# Minibinder variants against a BLUF domain-containing protein

The target was a BLUF domain-containing protein from Flavobacteriaceae.

Target sequence: MYSIIYRSVAVPNFSKFDIYQMLSKARSFNNDNDITGCLLYHNNEFVQLLEGEKEKINSLFDNIKKDKRHEKIQTLDEMEISERIFIDWDMAYHDFSDNTSVPHEKMRQIDAIFDKSSAFTKPSRLSMDFFKNVNQILFKKS

Starting binder sequence: SEIIVIVEQPTPNDIVITVTIGGVTRSFFFFRRPRPPEQRDEEMTFVPIVRDDVTGRVHVVEVTVR

A model of the two together, with the target as the first chain:
Amino acid sequence: MYSIIYRSVAVPNFSKFDIYQMLSKARSFNNDNDITGCLLYHNNEFVQLLEGEKEKINSLFDNIKKDKRHEKIQTLDEMEISERIFIDWDMAYHDFSDNTSVPHEKMRQIDAIFDKSSAFTKPSRLSMDFFKNVNQILFKKS
Amino acid sequence: SEIIVIVEQPTPNDIVITVTIGGVTRSFFFFRRPRPPEQRDEEMTFVPIVRDDVTGRVHVVEVTVR
Repeated sequence: MYSIIYRSVAVPNFSKFDIYQMLSKARSFNNDNDITGCLLYHNNEFVQLLEGEKEKINSLFDNIKKDKRHEKIQTLDEMEISERIFIDWDMAYHDFSDNTSVPHEKMRQIDAIFDKSSAFTKPSRLSMDFFKNVNQILFKKS
Repeated sequence: SEIIVIVEQPTPNDIVITVTIGGVTRSFFFFRRPRPPEQRDEEMTFVPIVRDDVTGRVHVVEVTVR
């Protein structure tokens, strides 16, 4: 099974309506192709993890690279994986727009995660640890 | 600032959480894969984290759905 992590920059005039339209298409494609993932939005930047069969992931990423609503697309990590991080989700989306405020333990964890992401200039194993932490933050099992 | 949380499930597998605080609205979208029948009644808890841009305070919002 294969995973890709990439970042990109939303174009000027990108709207929250554009985010919803993009997610609706991604959900349908992902469900049909057994792809799971998580999309994060922070200060006009996207970071996304996609998990699934390598050929399907590469096909999806080729279409993502053609999407004119973002630019400066940069692969952060690609690897074979033994199990999914986001196994239950065709797509999970979270907006972390501004986290420079008053300290809070959970916000410090989020800040540390994004600080590590902003330091990424090449693919690294740290990208997977980042999304494992995001999964633990976003969900509780009952 | 007052916090307003709206939870919607347009389909059994789509969860939309909208949080408004300090005049700013943020949306969280969770598109769940169809679950096996034995898991369809299990609860799941989402923990959106939002900042009040007026006060700088961080809020942890818990939302439980089936």

All structures and effects on binding described here were computed predictions, presumably reasonable guesses but not measurements.

## Trial 1: V47A

As for V47A, the binder ended up with about the same predicted binding as the starting design, which remained the baseline. Val47, in a binder loop, lay against target Leu138 and Lys140 and made a backbone hydrogen bond with Leu138. Alanine gave up the packing but kept the bond, while binder Ile49 picked up contacts with target His94 and Ile137. The backbone may have mattered more here than the valine's methyl groups.

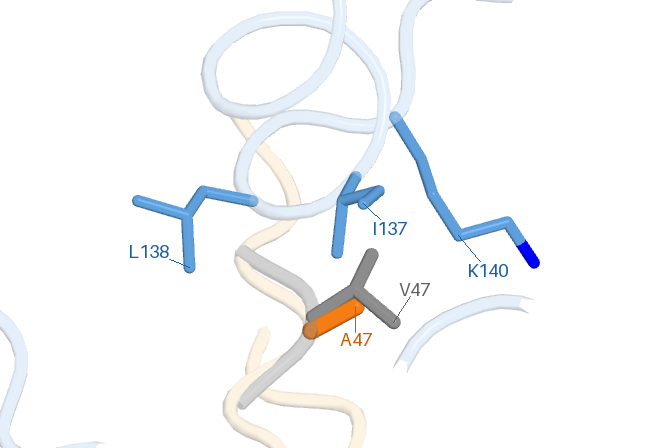
V47A near target Ile137, Leu138 and Lys140, with the old side chain in gray, the new one in orange and target residues in blue. Each close-up shows one of several predicted models, with close polar atoms joined by dashes; the text counts only contacts that most of the models share.

## Trial 2: M44E

Bearing the M44E substitution, the binder was predicted to bind with essentially unchanged strength, and the change was not kept. Met44, in the binder's fourth strand, rested on target Trp89, and glutamate did too. Its methylene groups could presumably cover the edge of the ring well enough despite the added charge.

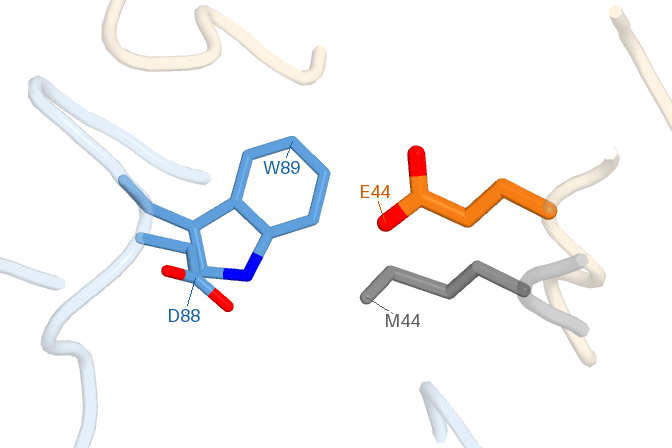
M44E beside target Asp88 and Trp89.

## Trial 3: R33N

In summary, R33N was a large predicted setback. Arg33, in the loop after the binder's third strand, formed a salt bridge with target Asp34 and stretched along Thr36, Asp88, Trp89 and Asp90. It also hydrogen-bonded to the target backbone at Ile87 and Asp88. A long, positive side chain seemed to suit this acidic patch, even with target Arg84 nearby. The asparagine variant could not be placed reliably, so its contacts were unknown.

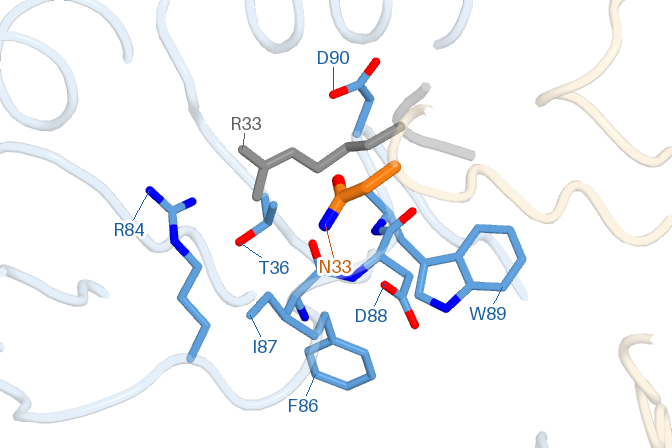
R33N laid onto the baseline's pose, with target Thr36, Arg84, Ile87, Asp88, Trp89 and Asp90.

## Trial 4: R32L

Following R32L, the binder was expected to hold the target less tightly than the baseline. Arg32, at the end of the binder's third strand, leaned on target Trp89. Arginine often pairs well with an aromatic ring, and this ring was flanked in sequence by aspartates, which may have favored it over a purely hydrophobic leucine. No trustworthy bound arrangement emerged for the variant to confirm this.

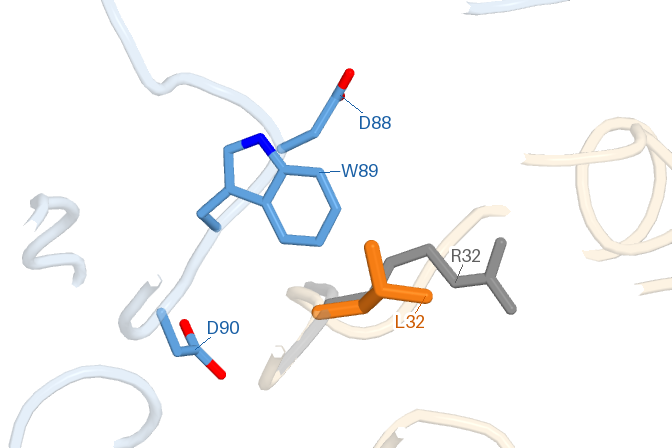
R32L with target Asp88, Trp89 and Asp90.

## Trial 5: R33M

As for R33M, the binder ended up binding far worse in the prediction. Methionine offered much of the length and flexibility of binder Arg33, but could not replace its salt bridge to target Asp34 or its hydrogen bond to the Ile87 backbone. The variant's placement was again uncertain. Since both a short polar residue and a long nonpolar one fared badly, arginine's charged tip was probably important.

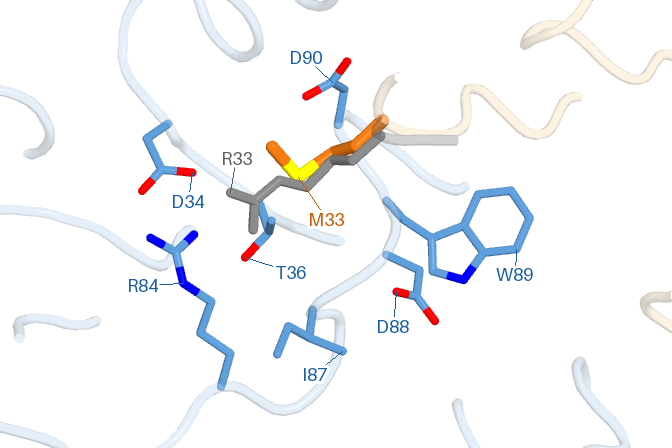
R33M among target Asp34, Thr36, Arg84, Asp88, Trp89 and Asp90.

## Trial 6: G56Q

Bearing G56Q, the binder had about the same modelled affinity, so glycine stayed. Gly56, in the binder's sixth strand, only grazed target Ser101 and Val102. Glutamine reached target Thr100, touching it and forming a hydrogen bond. Such a bond to a loop may have earned little, because both partners could otherwise bond to water.

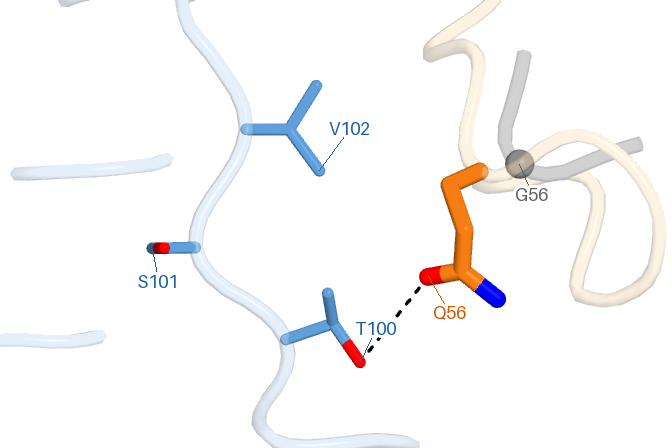
G56Q near target Thr100, Ser101 and Val102.

## Trial 7: R51K

R51K amounted to a neutral change in predicted binding, leaving the starting design as the baseline. Arg51, in the binder's fifth strand, made a salt bridge with target Asp98 and hydrogen bonds to that residue's backbone and to Ser101. Lysine still touched Asp98, without the salt bridge, and also met target Val102 and bonded to the Thr100 backbone. In this setting, one set of loop contacts apparently stood in for the other.

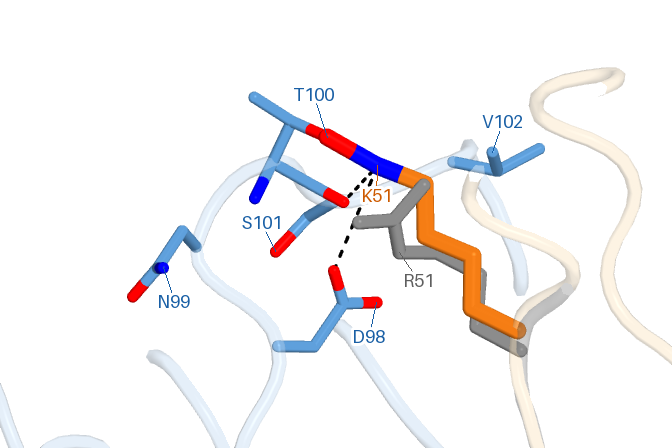
R51K along the target loop from Asp98 to Val102.

## Trial 8: S27H

Following S27H, the binder was predicted to bind much more tightly, and this variant became the baseline. Ser27, in the binder's third strand, had only marginal contact with target Tyr93 and Asp95. Histidine instead lay against Lys16 in a target helix, probably because its ring offered more reach and surface. Binder Arg26, Arg51 and Asp53 also gained hydrogen bonds to the target backbone at Ser97, Val102 and Asn99, respectively, so some of the benefit may have come from better seating against that loop.

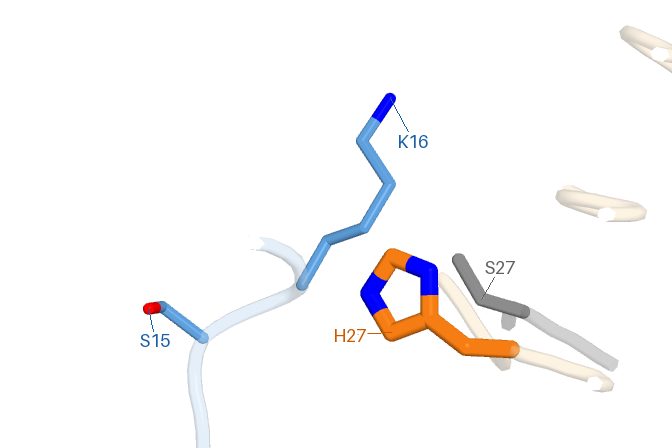
S27H beside target Ser15 and Lys16.

## Trial 9: V60D

As for V60D, the binder ended up with weaker computed binding than the new baseline. Val60, in the binder's sixth strand, sat against target Lys106, and aspartate turned that contact into a salt bridge. The charge pair evidently did not pay for itself. A carboxylate is costly to strip of water, and valine better suits both a strand and the nonpolar stem of a lysine.

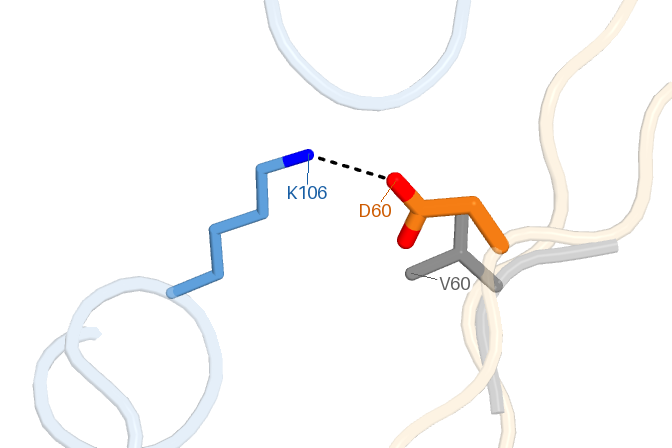
V60D next to target Lys106.

## Trial 10: F46A

Bearing F46A, the binder was predicted to bind far less strongly. Phe46, in the binder's fourth strand, nestled against target Trp89 and Phe139. Alanine scarcely reached target Leu138 and Phe139 and lost Trp89 altogether. Removing the ring likely left a gap in a hydrophobic part of the interface.

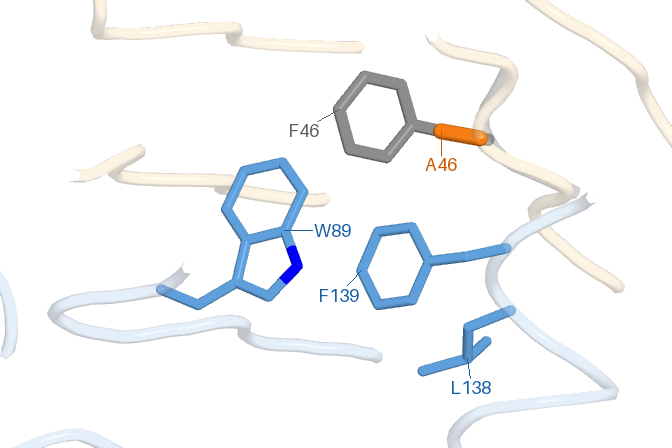
F46A with target Trp89, Leu138 and Phe139.

## Trial 11: V16F

In summary, V16F was a predicted improvement, and it joined S27H in the baseline. Val16, in the binder's second strand, contacted Tyr20 on a target helix. Phenylalanine kept the same partner, plausibly meeting the tyrosine ring with a broader, aromatic surface. Elsewhere, the backbone of binder Ile49 gained a hydrogen bond to target His94, while binder Asp53 came close to the similarly charged target Asp98.

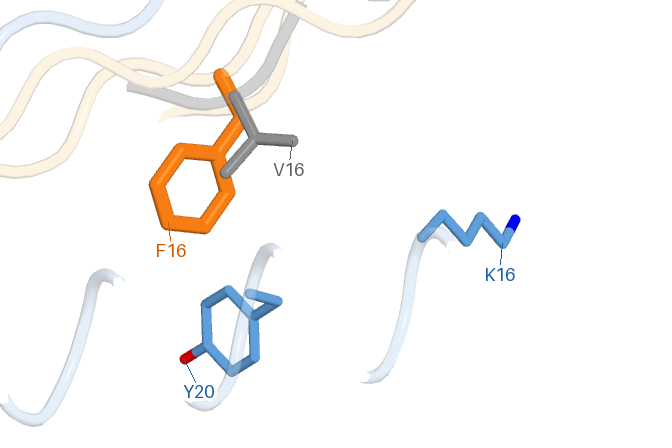
V16F near target Lys16 and Tyr20.

## Trial 12: F16L

Following F16L, the binder was expected to bind much less tightly, so Phe16 stayed. Leucine still touched target Tyr20, but binder Arg51 and Asp53 lost their hydrogen bonds to the target backbone at Val102 and Asn99. With both valine and leucine ranking below phenylalanine, the position seemed to favor a ring, although the local contacts did not explain the size of the drop.

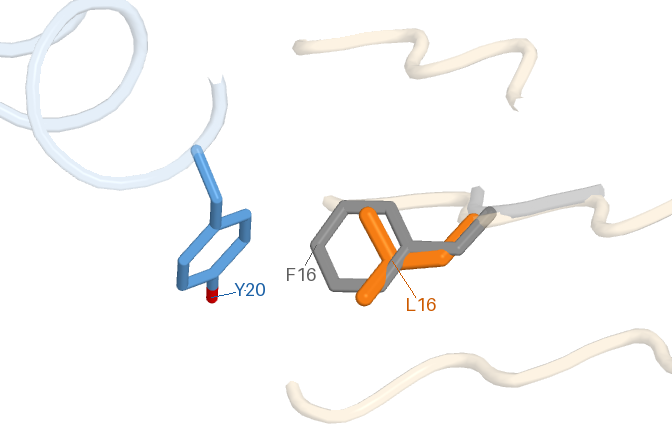
F16L against target Tyr20.

## Trial 13: V47L

As for V47L, the binder ended up with poorer predicted binding. Like binder Val47, leucine made the backbone hydrogen bond with target Leu138 and touched Lys140, but it no longer fitted against Leu138. Alanine had lost that packing without penalty in an earlier baseline, so the loss alone was an unlikely cause. The longer side chain may have been harder to accommodate.

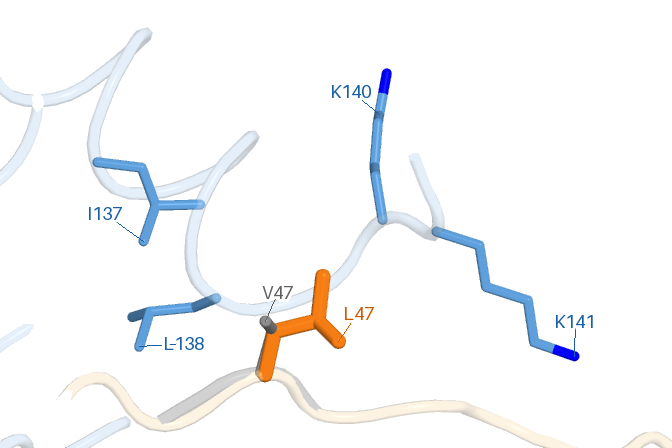
V47L among target Ile137, Leu138, Lys140 and Lys141.

## Trial 14: F30S

Bearing F30S, the binder had a far lower modelled affinity. Phe30, in the binder's third strand, spanned target Trp89, Ala92 and Phe139. Serine reached only Trp89, and binder Ile49 lost its contacts with target His94 and Ile137. As with F46A, a small residue probably left the hydrophobic patch underfilled, this time adding a hydroxyl group ill suited to it.

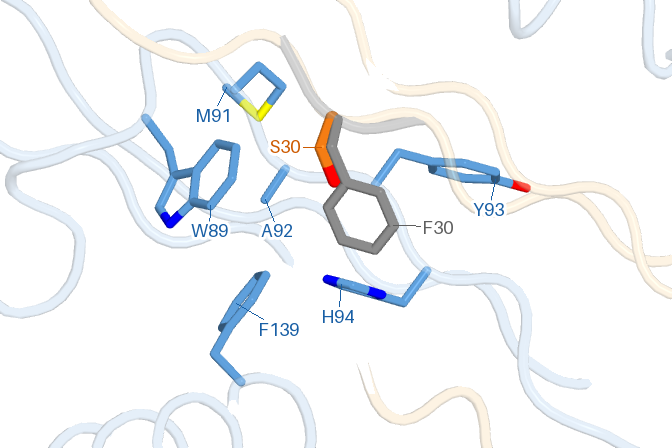
F30S with target Trp89, Ala92, His94 and Phe139.

## Trial 15: F28H

F28H amounted to a setback for predicted binding. Phe28, also in the binder's third strand, lay over target His94 and Asp95. Histidine preserved those contacts and added a hydrogen bond to the Asp95 backbone, but the bonds from binder Ile49 to target His94 and from binder Arg51 to target Val102 disappeared. The new bond may have been too little compensation for these losses and for burying a more polar ring.

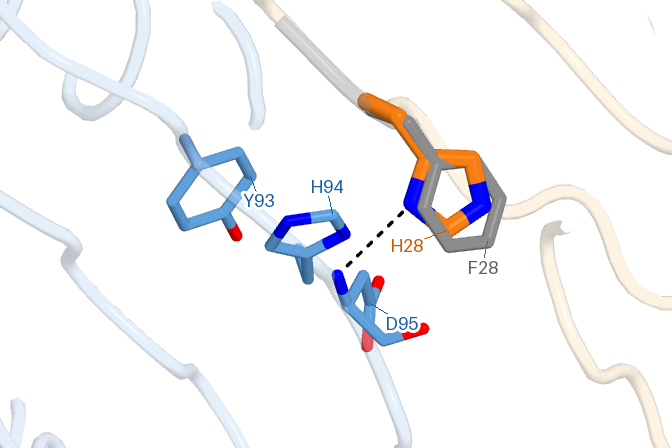
F28H beside target Tyr93, His94 and Asp95.

## Trial 16: R51K

Following R51K, now made alongside S27H and V16F, the binder was predicted to bind much less tightly. In this baseline, binder Arg51 formed salt bridges with target Asp98 and Asp111 and hydrogen bonds to Thr100 and the Val102 backbone. Lysine merely rested against Asp98 and Val102. The same change had been neutral in trial 7, when arginine did not bridge to Asp111. Its broad guanidinium group had apparently come to support a network that lysine could not reproduce.

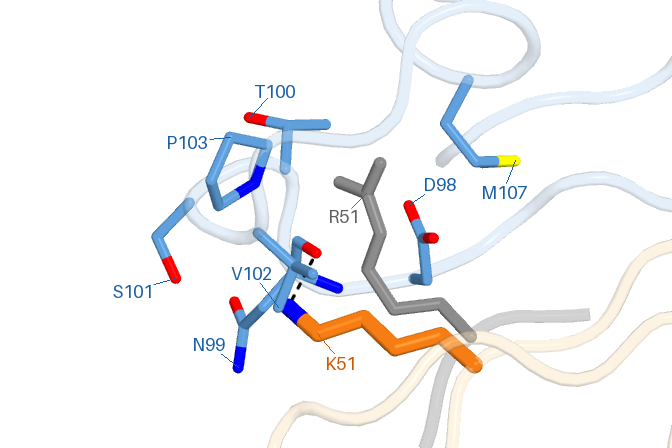
R51K with target Asp98, Thr100, Val102 and Met107.

## Trial 17: F46I

As for F46I, the binder ended up binding better in the prediction, and the change was carried forward. Isoleucine kept binder Phe46's contact with target Phe139 but not with Trp89, which binder Ile15 now touched. Binder Val60 also gained contact with target Lys106. Taken with F46A, this suggested that position 46 needed hydrophobic bulk but no ring. A β-branched residue may also have suited the strand and let its neighbors settle closer.

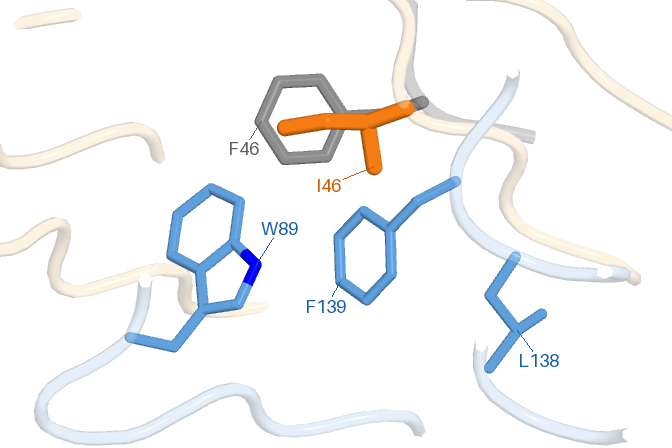
F46I near target Trp89, Leu138 and Phe139.

## Trial 18: R26E

Bearing R26E, the binder was computed to bind far less strongly than the updated baseline. Arg26, in the binder's third strand, ran along target Asp95 and hydrogen-bonded to the Ser97 backbone. Glutamate found a hydrogen bond to Ser97 but put a negative charge beside Asp95. Repulsion from this acidic stretch probably contributed to the loss.

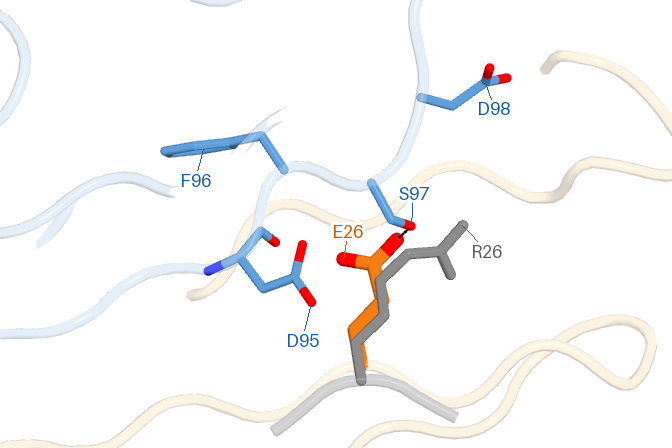
R26E beside target Asp95, Phe96, Ser97 and Asp98.

## Trial 19: R26N

In summary, R26N was a large predicted setback, and binder Arg26 was retained. Asparagine bonded to target Ser97 but lacked arginine's contact with Asp95, and binder Asp53 lost contacts with target Asp98 and Asn99. Because a neutral residue also fared badly, repulsion could not be the whole explanation at this position. Arginine's reach and positive charge were probably useful in themselves.

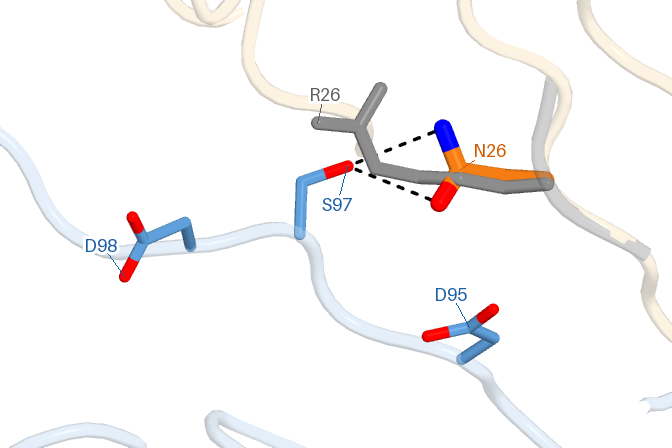
R26N near target Asp95, Ser97 and Asp98.

## Final design

The best design overall carried V16F, S27H and F46I. It ranked far above the starting design in predicted binding, and its interface was modelled with confidence.

Final binder sequence: SEIIVIVEQPTPNDIFITVTIGGVTRHFFFFRRPRPPEQRDEEMTIVPIVRDDVTGRVHVVEVTVR

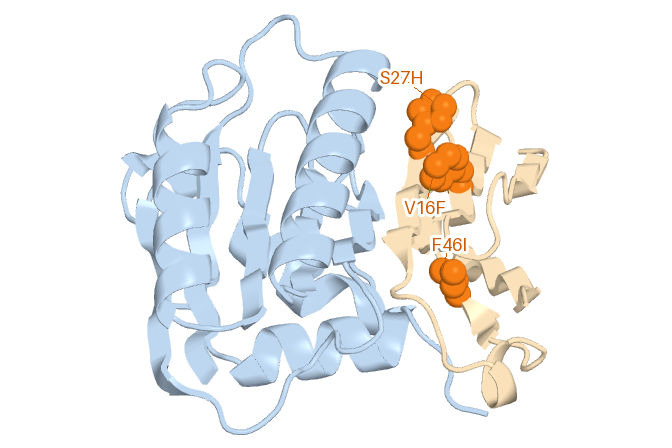
The whole final complex, with the target in pale blue, the binder in pale orange and the side chains from V16F, S27H and F46I as orange spheres.

## What this target wanted from a binder

The predictions favored a binder whose third strand paired with the target backbone at Asp90, Met91 and Tyr93 and presented large hydrophobic side chains. Binder Phe28 and Phe30 both outperformed polar replacements, while Phe29 and Phe31 faced the helix around target Leu23 but were never varied. At binder position 46, beside target Phe139, isoleucine did best. Toward the helix, the predictions preferred phenylalanine at binder position 16 for target Tyr20, and histidine at 27 for target Lys16.

Around this core, they favored arginine at binder positions 26, 33 and 51, facing target aspartates, and at 32, against target Trp89. Binder positions 44 and 56 tolerated the changes tried, and 47 accepted alanine better than leucine.

The predictions argued against shrinking the core side chains to alanine or serine, replacing those arginines, or putting a negative charge near target Asp95. They also disfavored trading a hydrophobic side chain for a new polar bond, as at binder positions 28 and 60. As R51K showed, a change that looked harmless in one baseline could be costly in another.